Client: What is the target, and where does the antibody sit on it?

Consultant: It is a transporter, or possibly one domain of it, and the site is mostly helical, with a few loop residues. Structures and outcomes here are computed rather than measured, with each substitution judged by its predicted interface.

Client: Here is the target: MAINMTQTNNPLHGITLEKLLTELVEHYGWEELGYRINIRCFNQDPSIKSSLKFLRKTEWARTKVEELYIRTKK

And here is the starting antibody Fv: VH: EVQLVQSGAEVKKPGASVKVSCKASGYTFTDYNMHWVRQAPGQGLEWIGGIMPLRGKTYYRRKFQGRVTMTADTSTSTVYMELSSLRSEDTAVYYCARTGDPRTGSAFTLAYWGQGTLVTVSS VL: DVQVTQSPSSLSASVGDRVTITCRSSQSIKELRFPPYYSWYLHKPGKAPQLLIYDDTYRASGVPDRFSGSGSGTDFTLTISSLQPEDFATYYCLQSLSKTLTFGQGTKVEIK

Computed backbone of the complex, before any changes:
């Protein structure tokens, strides 16, 4: 019997990058987040504001953050 | 081409220290974490610890805490592991291993390995 | 400390056989604050280990498609769909949990 598929092609629907990042920081803290995604804005003077600035212009980094969020909500 | 070249084999007496080097090339040294793994004769792989070269932050397996020191020299792209108070059970091949590219999701794995360094501890 | 146990510890097989190796963590899912990642390595005497599978299910670059990873929670599986002569080696799973890495004890795959 085939599983009835829910067409959820974008599990991040309805969440802003700012909210997504804020939840990750609350869950992991900056130290753990910076270990899992080793980018400078997470490891040197981290803040939501500076990290959002970087993520909005850096597609691969934003993708990694979004993938971590999805894995965290499983 | 990523390469990790380790220092040569060492023979030590119990109670001594050993310092193994791992020279990295072919990538931006501070972008990737480095780990040390050993294999004693007849045994499996054992993780010792890791270092984040960008900030020099280290993480050691509890078993080795107090006996191991890892450092990174960004000017020479080299990671060092020093193990003190050596015992015969520290006889092993020691590997350095770099994590995978964080862009592709393999940052949590050991993607590139050095050739190994045999450390023999005998009386 | 977390224990990661592979099963079986060793096996004998012929070229062309399907081989399945299982990796199980002693941690309960409830105790994990941060999700772990699993990877698989091939190791032959005198050579450095080679990454086969990363982040649970993805093949590393250059790894043949006869290798596959699957699983969830505390149980993960490496499958070799049709064993080749170069596949006789010892296989290790690795659990990556935050800043702690734990290898399974290894599974030696020998020619029958």
């Amino acid at each position: 019997m085939a599983i009835n598929m829910t067409q959820t092609n974008n599990p991040l629907h309805g969440i802003t990058l700012e909210k997504l990042l804020t939840e990750l920081v609350e869950h992991y803290g900056w130290e753990e987040l910076g270990y899992r995604i080793n980018i400078r804005c997470f490891n040197q003077d981290p803040s939501i504001k500076s990290s959002l600035k970087f993520l909005r212009k850096t597609e691969w980094a934003r993708t990694k953050v979004e993938e971590l969020y999805i894995r965290t909500k499983k | 081409e990523v390469q990790l070249v380790q220092s040569g084999a060492e023979v030590k007496k119990p109670g001594a220290s050993v310092k193994v080097s791992c020279k990295a090339s072919g990538y931006t040294f501070t972008d990737y974490n480095m780990h040390w793994v050993r294999q004693a004769p007849g045994q499996g792989l054992e993780w010792i610890g890791g270092i984040m070269p960008l900030r020099g932050k280290t993480y050691y397996r509890r078993k080795f805490q107090g006996r191991v020191t890892m450092t990174a020299d960004t000017s020479t792209s080299t990671v060092y592991m020093e193990l003190s108070s050596l015992r015969s059970e520290d006889t092993a091949v020691y590997y350095c291993a770099r994590t995978g590219d964080p862009r592709t999701g393999s940052a949590f794995t050991l993607a590139y390995w050095g050739q190994g360094t045999l450390v023999t501890v005998s009386s | 400390d977390v224990q990661v146990t592979q099963s079986p510890s060793s096996l004998s097989a012929s070229v062309g056989d399907r081989v399945t190796i299982t990796c199980r963590s002693s941690q309960s899912i409830k105790e994990l604050r941060f999700p772990p990642y699993y990877s698989w390595y091939l190791h032959k005497p005198g050579k450095a280990p080679q990454l086969l599978i990363y982040d649970d299910t993805y093949r590393a670059s250059g790894v043949p498609d006869r290798f596959s990873g699957s699983g969830s929670g505390t149980d993960f599986t490496l499958t070799i769909s049709s064993l080749q002569p170069e596949d006789f080696a010892t296989y290790y799973c690795l659990q990556s949990l935050s800043k702690t890495l734990t290898f399974g004890q290894g599974t030696k795959v020998e020619i029958k």

Numbering runs sequentially along each chain, not by an antibody scheme. What does heavy-chain Pro102→Leu / light-chain Phe34→Ser do?

Consultant: The proline grazes target Lys64, and the phenylalanine rests against target His27, Tyr28 and Glu32. The pair ranks better and becomes the working design, the baseline until something outranks it. Leucine meets target Ile37 and Trp60, and its backbone hydrogen-bonds to Lys64, while serine makes only glancing contacts. Leucine's packing may be responsible, but this trial cannot separate the two.

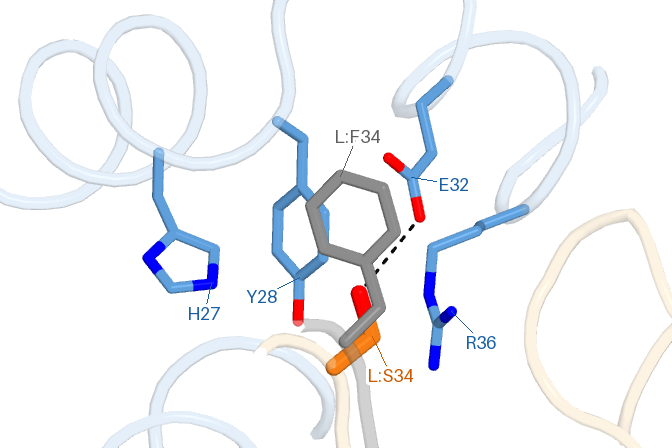
Light-chain Phe34→Ser, old side chain gray and new orange, with target His27, Tyr28, Glu32 and Arg36 in blue. In every panel, a dashed line is a polar contact in that particular model; some don't hold up in repeat predictions, and the text doesn't count them.

Client: And heavy-chain Phe108→Leu?

Consultant: The ring lies against target Arg36. This substitution is predicted to boost binding and is kept. Leucine touches both target Tyr35 and Arg36, so a smaller, branched hydrophobe probably fits better here.

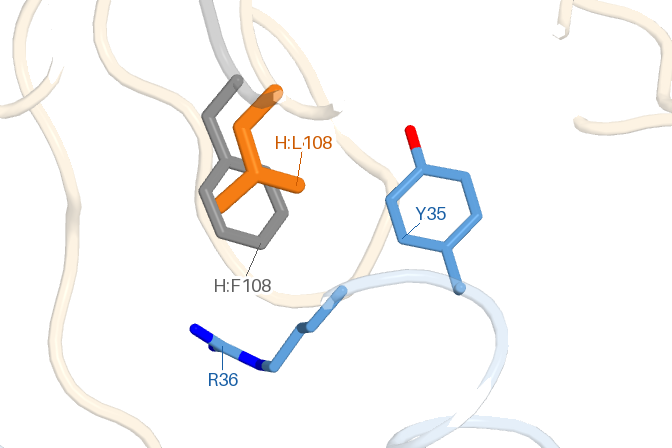
Heavy-chain Phe108→Leu beside target Tyr35 and Arg36.

Client: What about heavy-chain Leu102→Trp / light-chain Asp56→Tyr?

Consultant: Leucine contacts target Ile37, Trp60 and Lys64, and aspartate forms a salt bridge with target Arg71. The pair ranks far worse. No reliable pose emerges, so added bulk and lost charge are only possible causes.

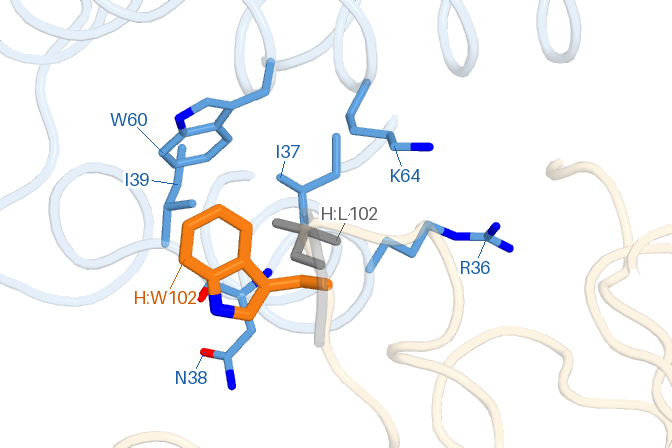
Heavy-chain Leu102→Trp near target Ile37, Trp60 and Lys64.

Client: And heavy-chain Leu102→Trp alone?

Consultant: Besides that packing, leucine's backbone hydrogen-bonds to target Lys64. Tryptophan is predicted to diminish binding sharply. It reaches target Asn38, Ile39, Trp60 and Lys64, but heavy-chain Asp31 loses its salt bridge to target Arg40, and heavy-chain Gly105 its bond to target Lys64. The large ring may displace its neighbours.

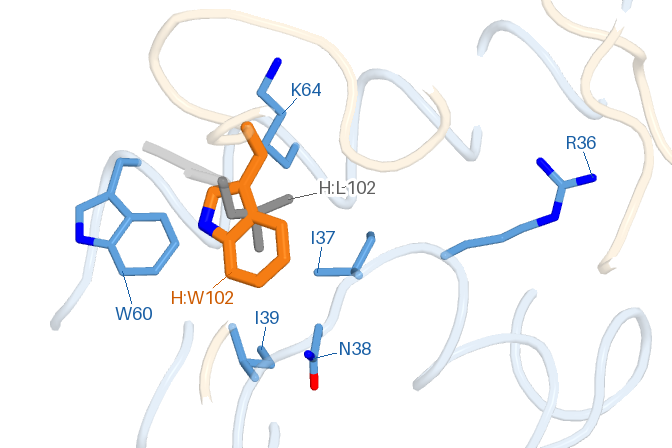
Heavy-chain Leu102→Trp with target Asn38, Ile39, Trp60 and Lys64.

Client: How does light-chain Pro36→Ile fare?

Consultant: Proline's backbone hydrogen-bonds to target Arg71. The ranking hardly moves, so proline stays. Isoleucine has no lasting target contact, and gains and losses elsewhere may cancel.

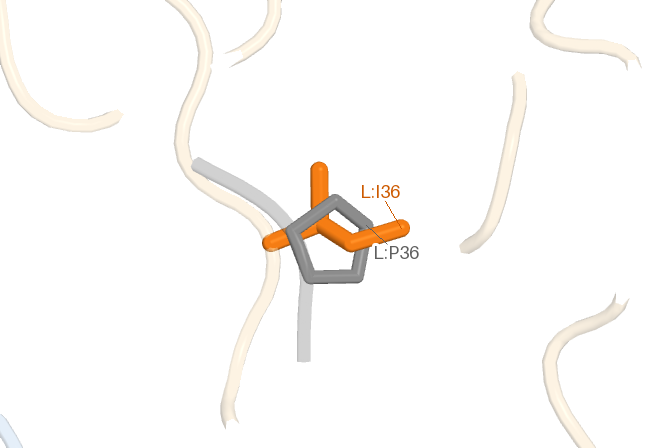
Light-chain Pro36→Ile, the old binder overlaid on the new pose, with no target residue close enough to draw.

Client: What of light-chain Arg33→Lys / Lys99→Arg?

Consultant: The arginine hydrogen-bonds with target His27; the lysine pairs with target Glu32 and touches Glu31 and Tyr35. Predicted binding is about the same, and neither is adopted. Those contacts persist, with an added salt bridge to target Glu31, suggesting that either positive side chain serves.

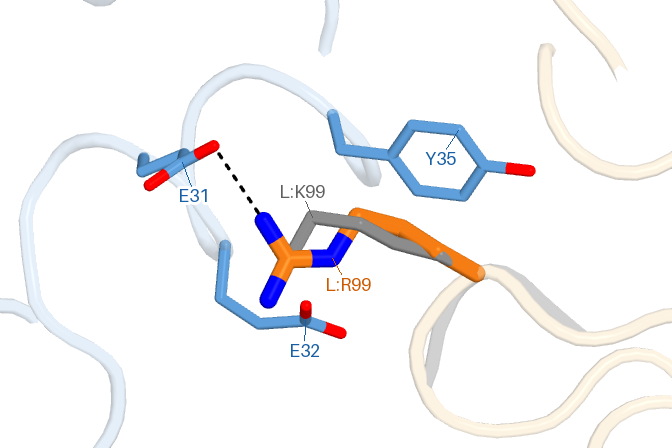
Light-chain Lys99→Arg with target Glu31, Glu32 and Tyr35.

Client: And light-chain Tyr37→Met?

Consultant: Tyrosine leans on target Arg71 and hydrogen-bonds to it. The variant ranks about level and is set aside. Methionine keeps the packing alone, so the bond seems dispensable here.

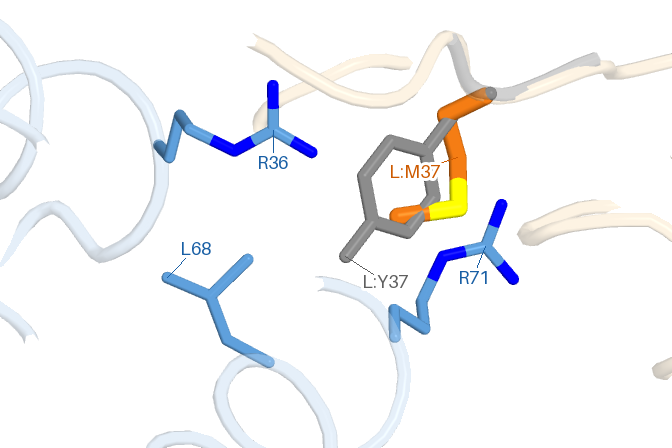
Light-chain Tyr37→Met near target Arg36, Leu68 and Arg71.

Client: What happens with light-chain Ser34→Phe?

Consultant: Serine only brushes target Tyr28 and Arg36. Returning to phenylalanine is expected to help greatly, and it joins the working design. The ring covers target His27, Tyr28 and Glu32, probably filling space that serine leaves empty. The pose also shifts, bringing heavy-chain Met52 and Leu54 onto target Asn38 and letting heavy-chain Asn33 hydrogen-bond to the backbone of target Tyr35.

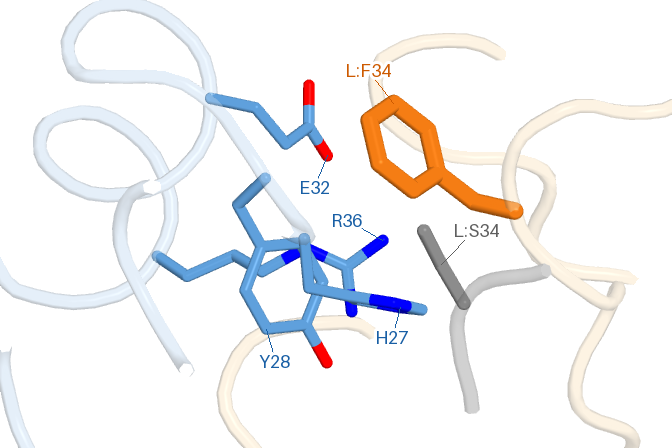
Light-chain Ser34→Phe with target His27, Tyr28, Glu32 and Arg36.

Client: And light-chain Ser96→Ala?

Consultant: This serine has no stable contact with the target. The variant ranks far worse. Alanine has none either, but the binder moves, losing those heavy-chain contacts with target Tyr35 and Asn38. Direct contacts don't explain this; perhaps the hydroxyl supports the loop's shape.

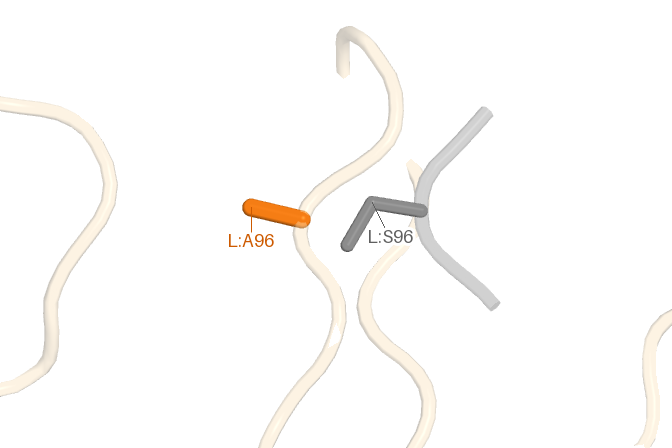
Light-chain Ser96→Ala, with no target residue near enough to show.

Client: How about heavy-chain Pro53→Phe?

Consultant: Proline doesn't consistently touch the target. The substitution is expected neither to help nor to hurt, and is left out. Although the pose changes, phenylalanine also stays unengaged, which may be why.

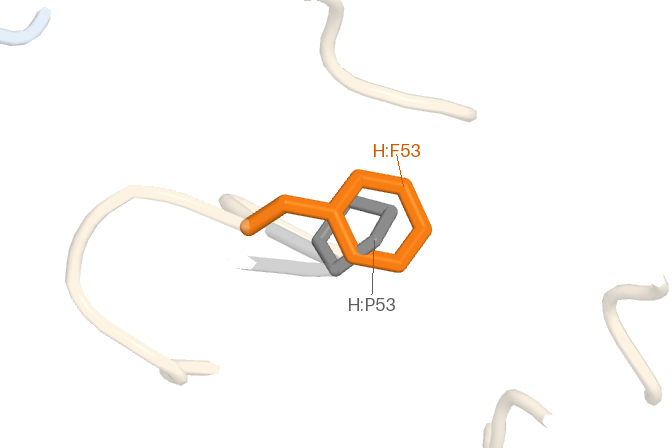
Heavy-chain Pro53→Phe, the old binder overlaid on the new pose, with no target residue in range.

Client: What does light-chain Arg33→Met do?

Consultant: Arginine's side chain hydrogen-bonds to the backbone of target His27. Methionine is predicted to diminish binding. It bonds to that histidine only through its own backbone. Since lysine is tolerated earlier, a positive hydrogen-bond donor seems preferred.

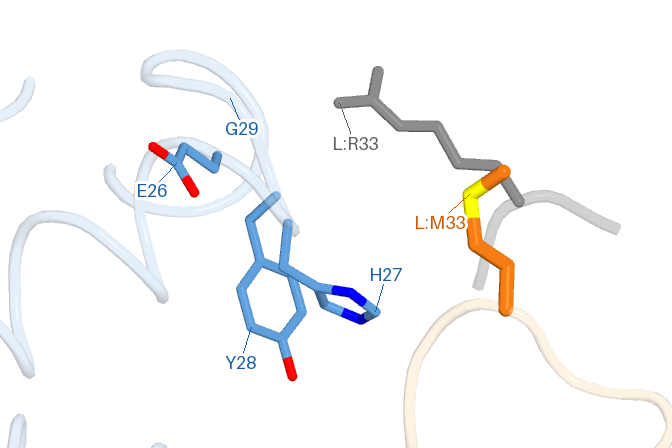
Light-chain Arg33→Met beside target Glu26, His27, Tyr28 and Gly29.

Client: And light-chain Tyr37→Phe?

Consultant: Tyrosine now just skims target Tyr28, Arg36 and Arg71. Phenylalanine ranks worse. It settles against target Leu68 and Arg71, while the pose shifts and heavy-chain contacts with target Tyr35 and Asn38 break. Methionine also lacks the hydroxyl and is neutral in an earlier background, so the cost may be specific to this pose.

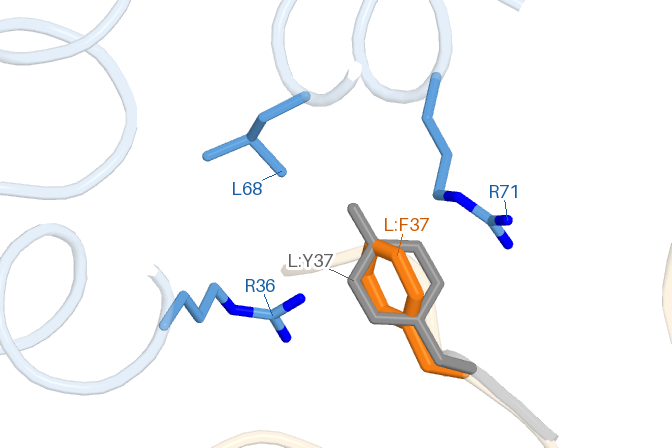
Light-chain Tyr37→Phe near target Arg36, Leu68 and Arg71, the old binder overlaid on the new pose.

Client: What about heavy-chain Leu108→Asn / light-chain Arg33→Lys?

Consultant: Leucine nestles against target Tyr35 and Arg36, and arginine bonds to target His27. Together these are expected to hurt badly. In a shifted pose, lysine still engages the histidine, but asparagine scarcely reaches target Arg36. Lost hydrophobic packing is the likelier cause, though it isn't isolated.

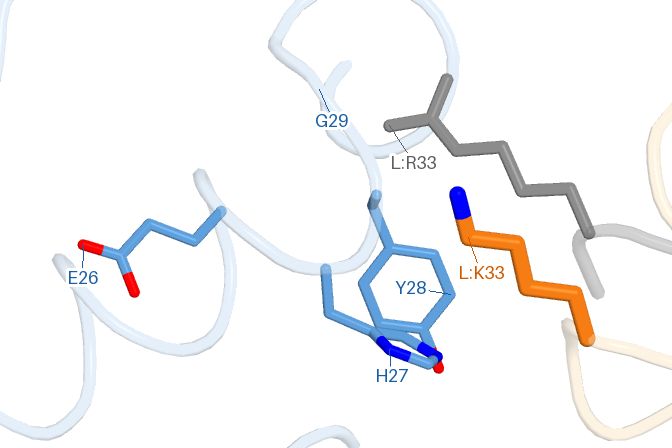
Light-chain Arg33→Lys beside target Glu26, His27, Tyr28 and Gly29.

Client: And heavy-chain Tyr59→His / Leu108→Glu?

Consultant: Both old residues touch target Tyr35, and leucine also meets Arg36. This pair ranks much worse. The binder moves, histidine loses steady contact, and glutamate touches and hydrogen-bonds to target Tyr35 but leaves Arg36. The patch seems to prefer hydrophobic cover, though either substitution could be responsible.

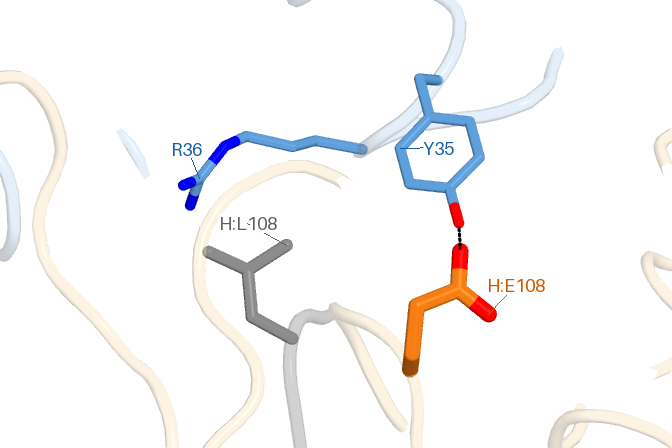
Heavy-chain Leu108→Glu with target Tyr35 and Arg36.

Client: How does light-chain Tyr58→Lys do?

Consultant: Tyrosine lies against target Arg71. Lysine is expected to hurt. It forms a salt bridge with target Glu67 in an altered pose, but sits near target Lys64. Repulsion and lost ring packing may outweigh the new pairing.

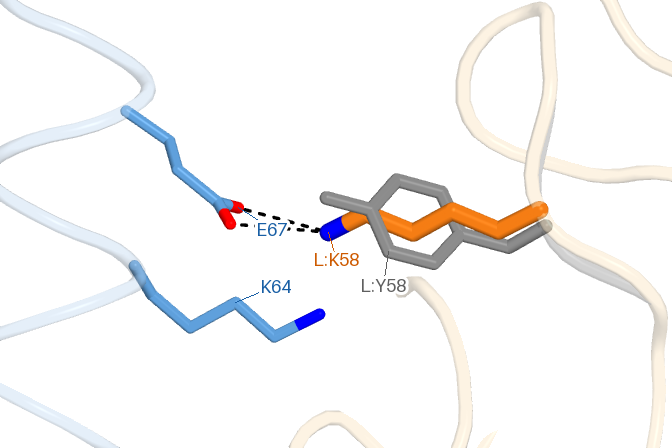
Light-chain Tyr58→Lys near target Lys64 and Glu67, the old binder overlaid on the new pose.

Client: And heavy-chain Asp31→Thr?

Consultant: Aspartate lightly touches target Asn38, Trp60 and Lys64. The ranking is essentially unchanged, so the working design stands. Threonine contacts target Trp60 and its backbone bonds to Lys64, apparently adding little.

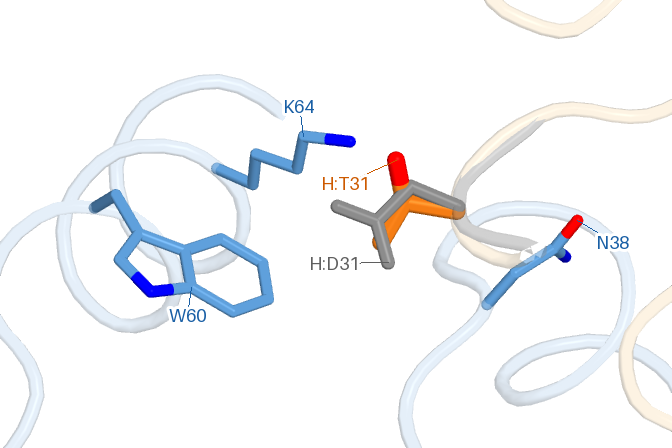
Heavy-chain Asp31→Thr with target Asn38, Trp60 and Lys64.

Client: Which design ranks best overall?

Consultant: The one carrying heavy-chain Pro102→Leu / Phe108→Leu, with light-chain Phe34 as at the start. It ranks far better than the starting design: VH: EVQLVQSGAEVKKPGASVKVSCKASGYTFTDYNMHWVRQAPGQGLEWIGGIMPLRGKTYYRRKFQGRVTMTADTSTSTVYMELSSLRSEDTAVYYCARTGDLRTGSALTLAYWGQGTLVTVSS VL: DVQVTQSPSSLSASVGDRVTITCRSSQSIKELRFPPYYSWYLHKPGKAPQLLIYDDTYRASGVPDRFSGSGSGTDFTLTISSLQPEDFATYYCLQSLSKTLTFGQGTKVEIK

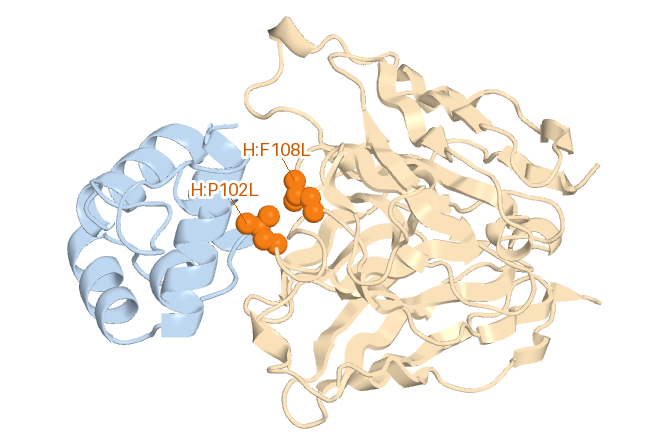
The final complex, target pale blue and binder pale orange, with side chains that differ from the start as orange spheres.

Client: So what does this target want from a binder?

Consultant: The predictions favor medium-sized hydrophobes in the heavy chain: Leu108 against target Tyr35 and Arg36, and Leu102, which ends up against target Glu67 and Arg71. Heavy-chain Asn33, Met52, Leu54 and Tyr59 cover the area around target Tyr35 and Asn38.

They also favor rings at light-chain 34, over target His27 and Tyr28, and at light-chain 58, by target Arg71. Positive side chains suit light-chain 33, facing the backbone of target His27, and light-chain 99, facing target Glu32. Light-chain Ser96 and Tyr37 are best kept despite little direct contact.

They disfavor tryptophan at heavy-chain 102, lysine at light-chain 58 and, less certainly, polar residues at heavy-chain 108. A new contact seems worth little if it unsettles the surrounding packing.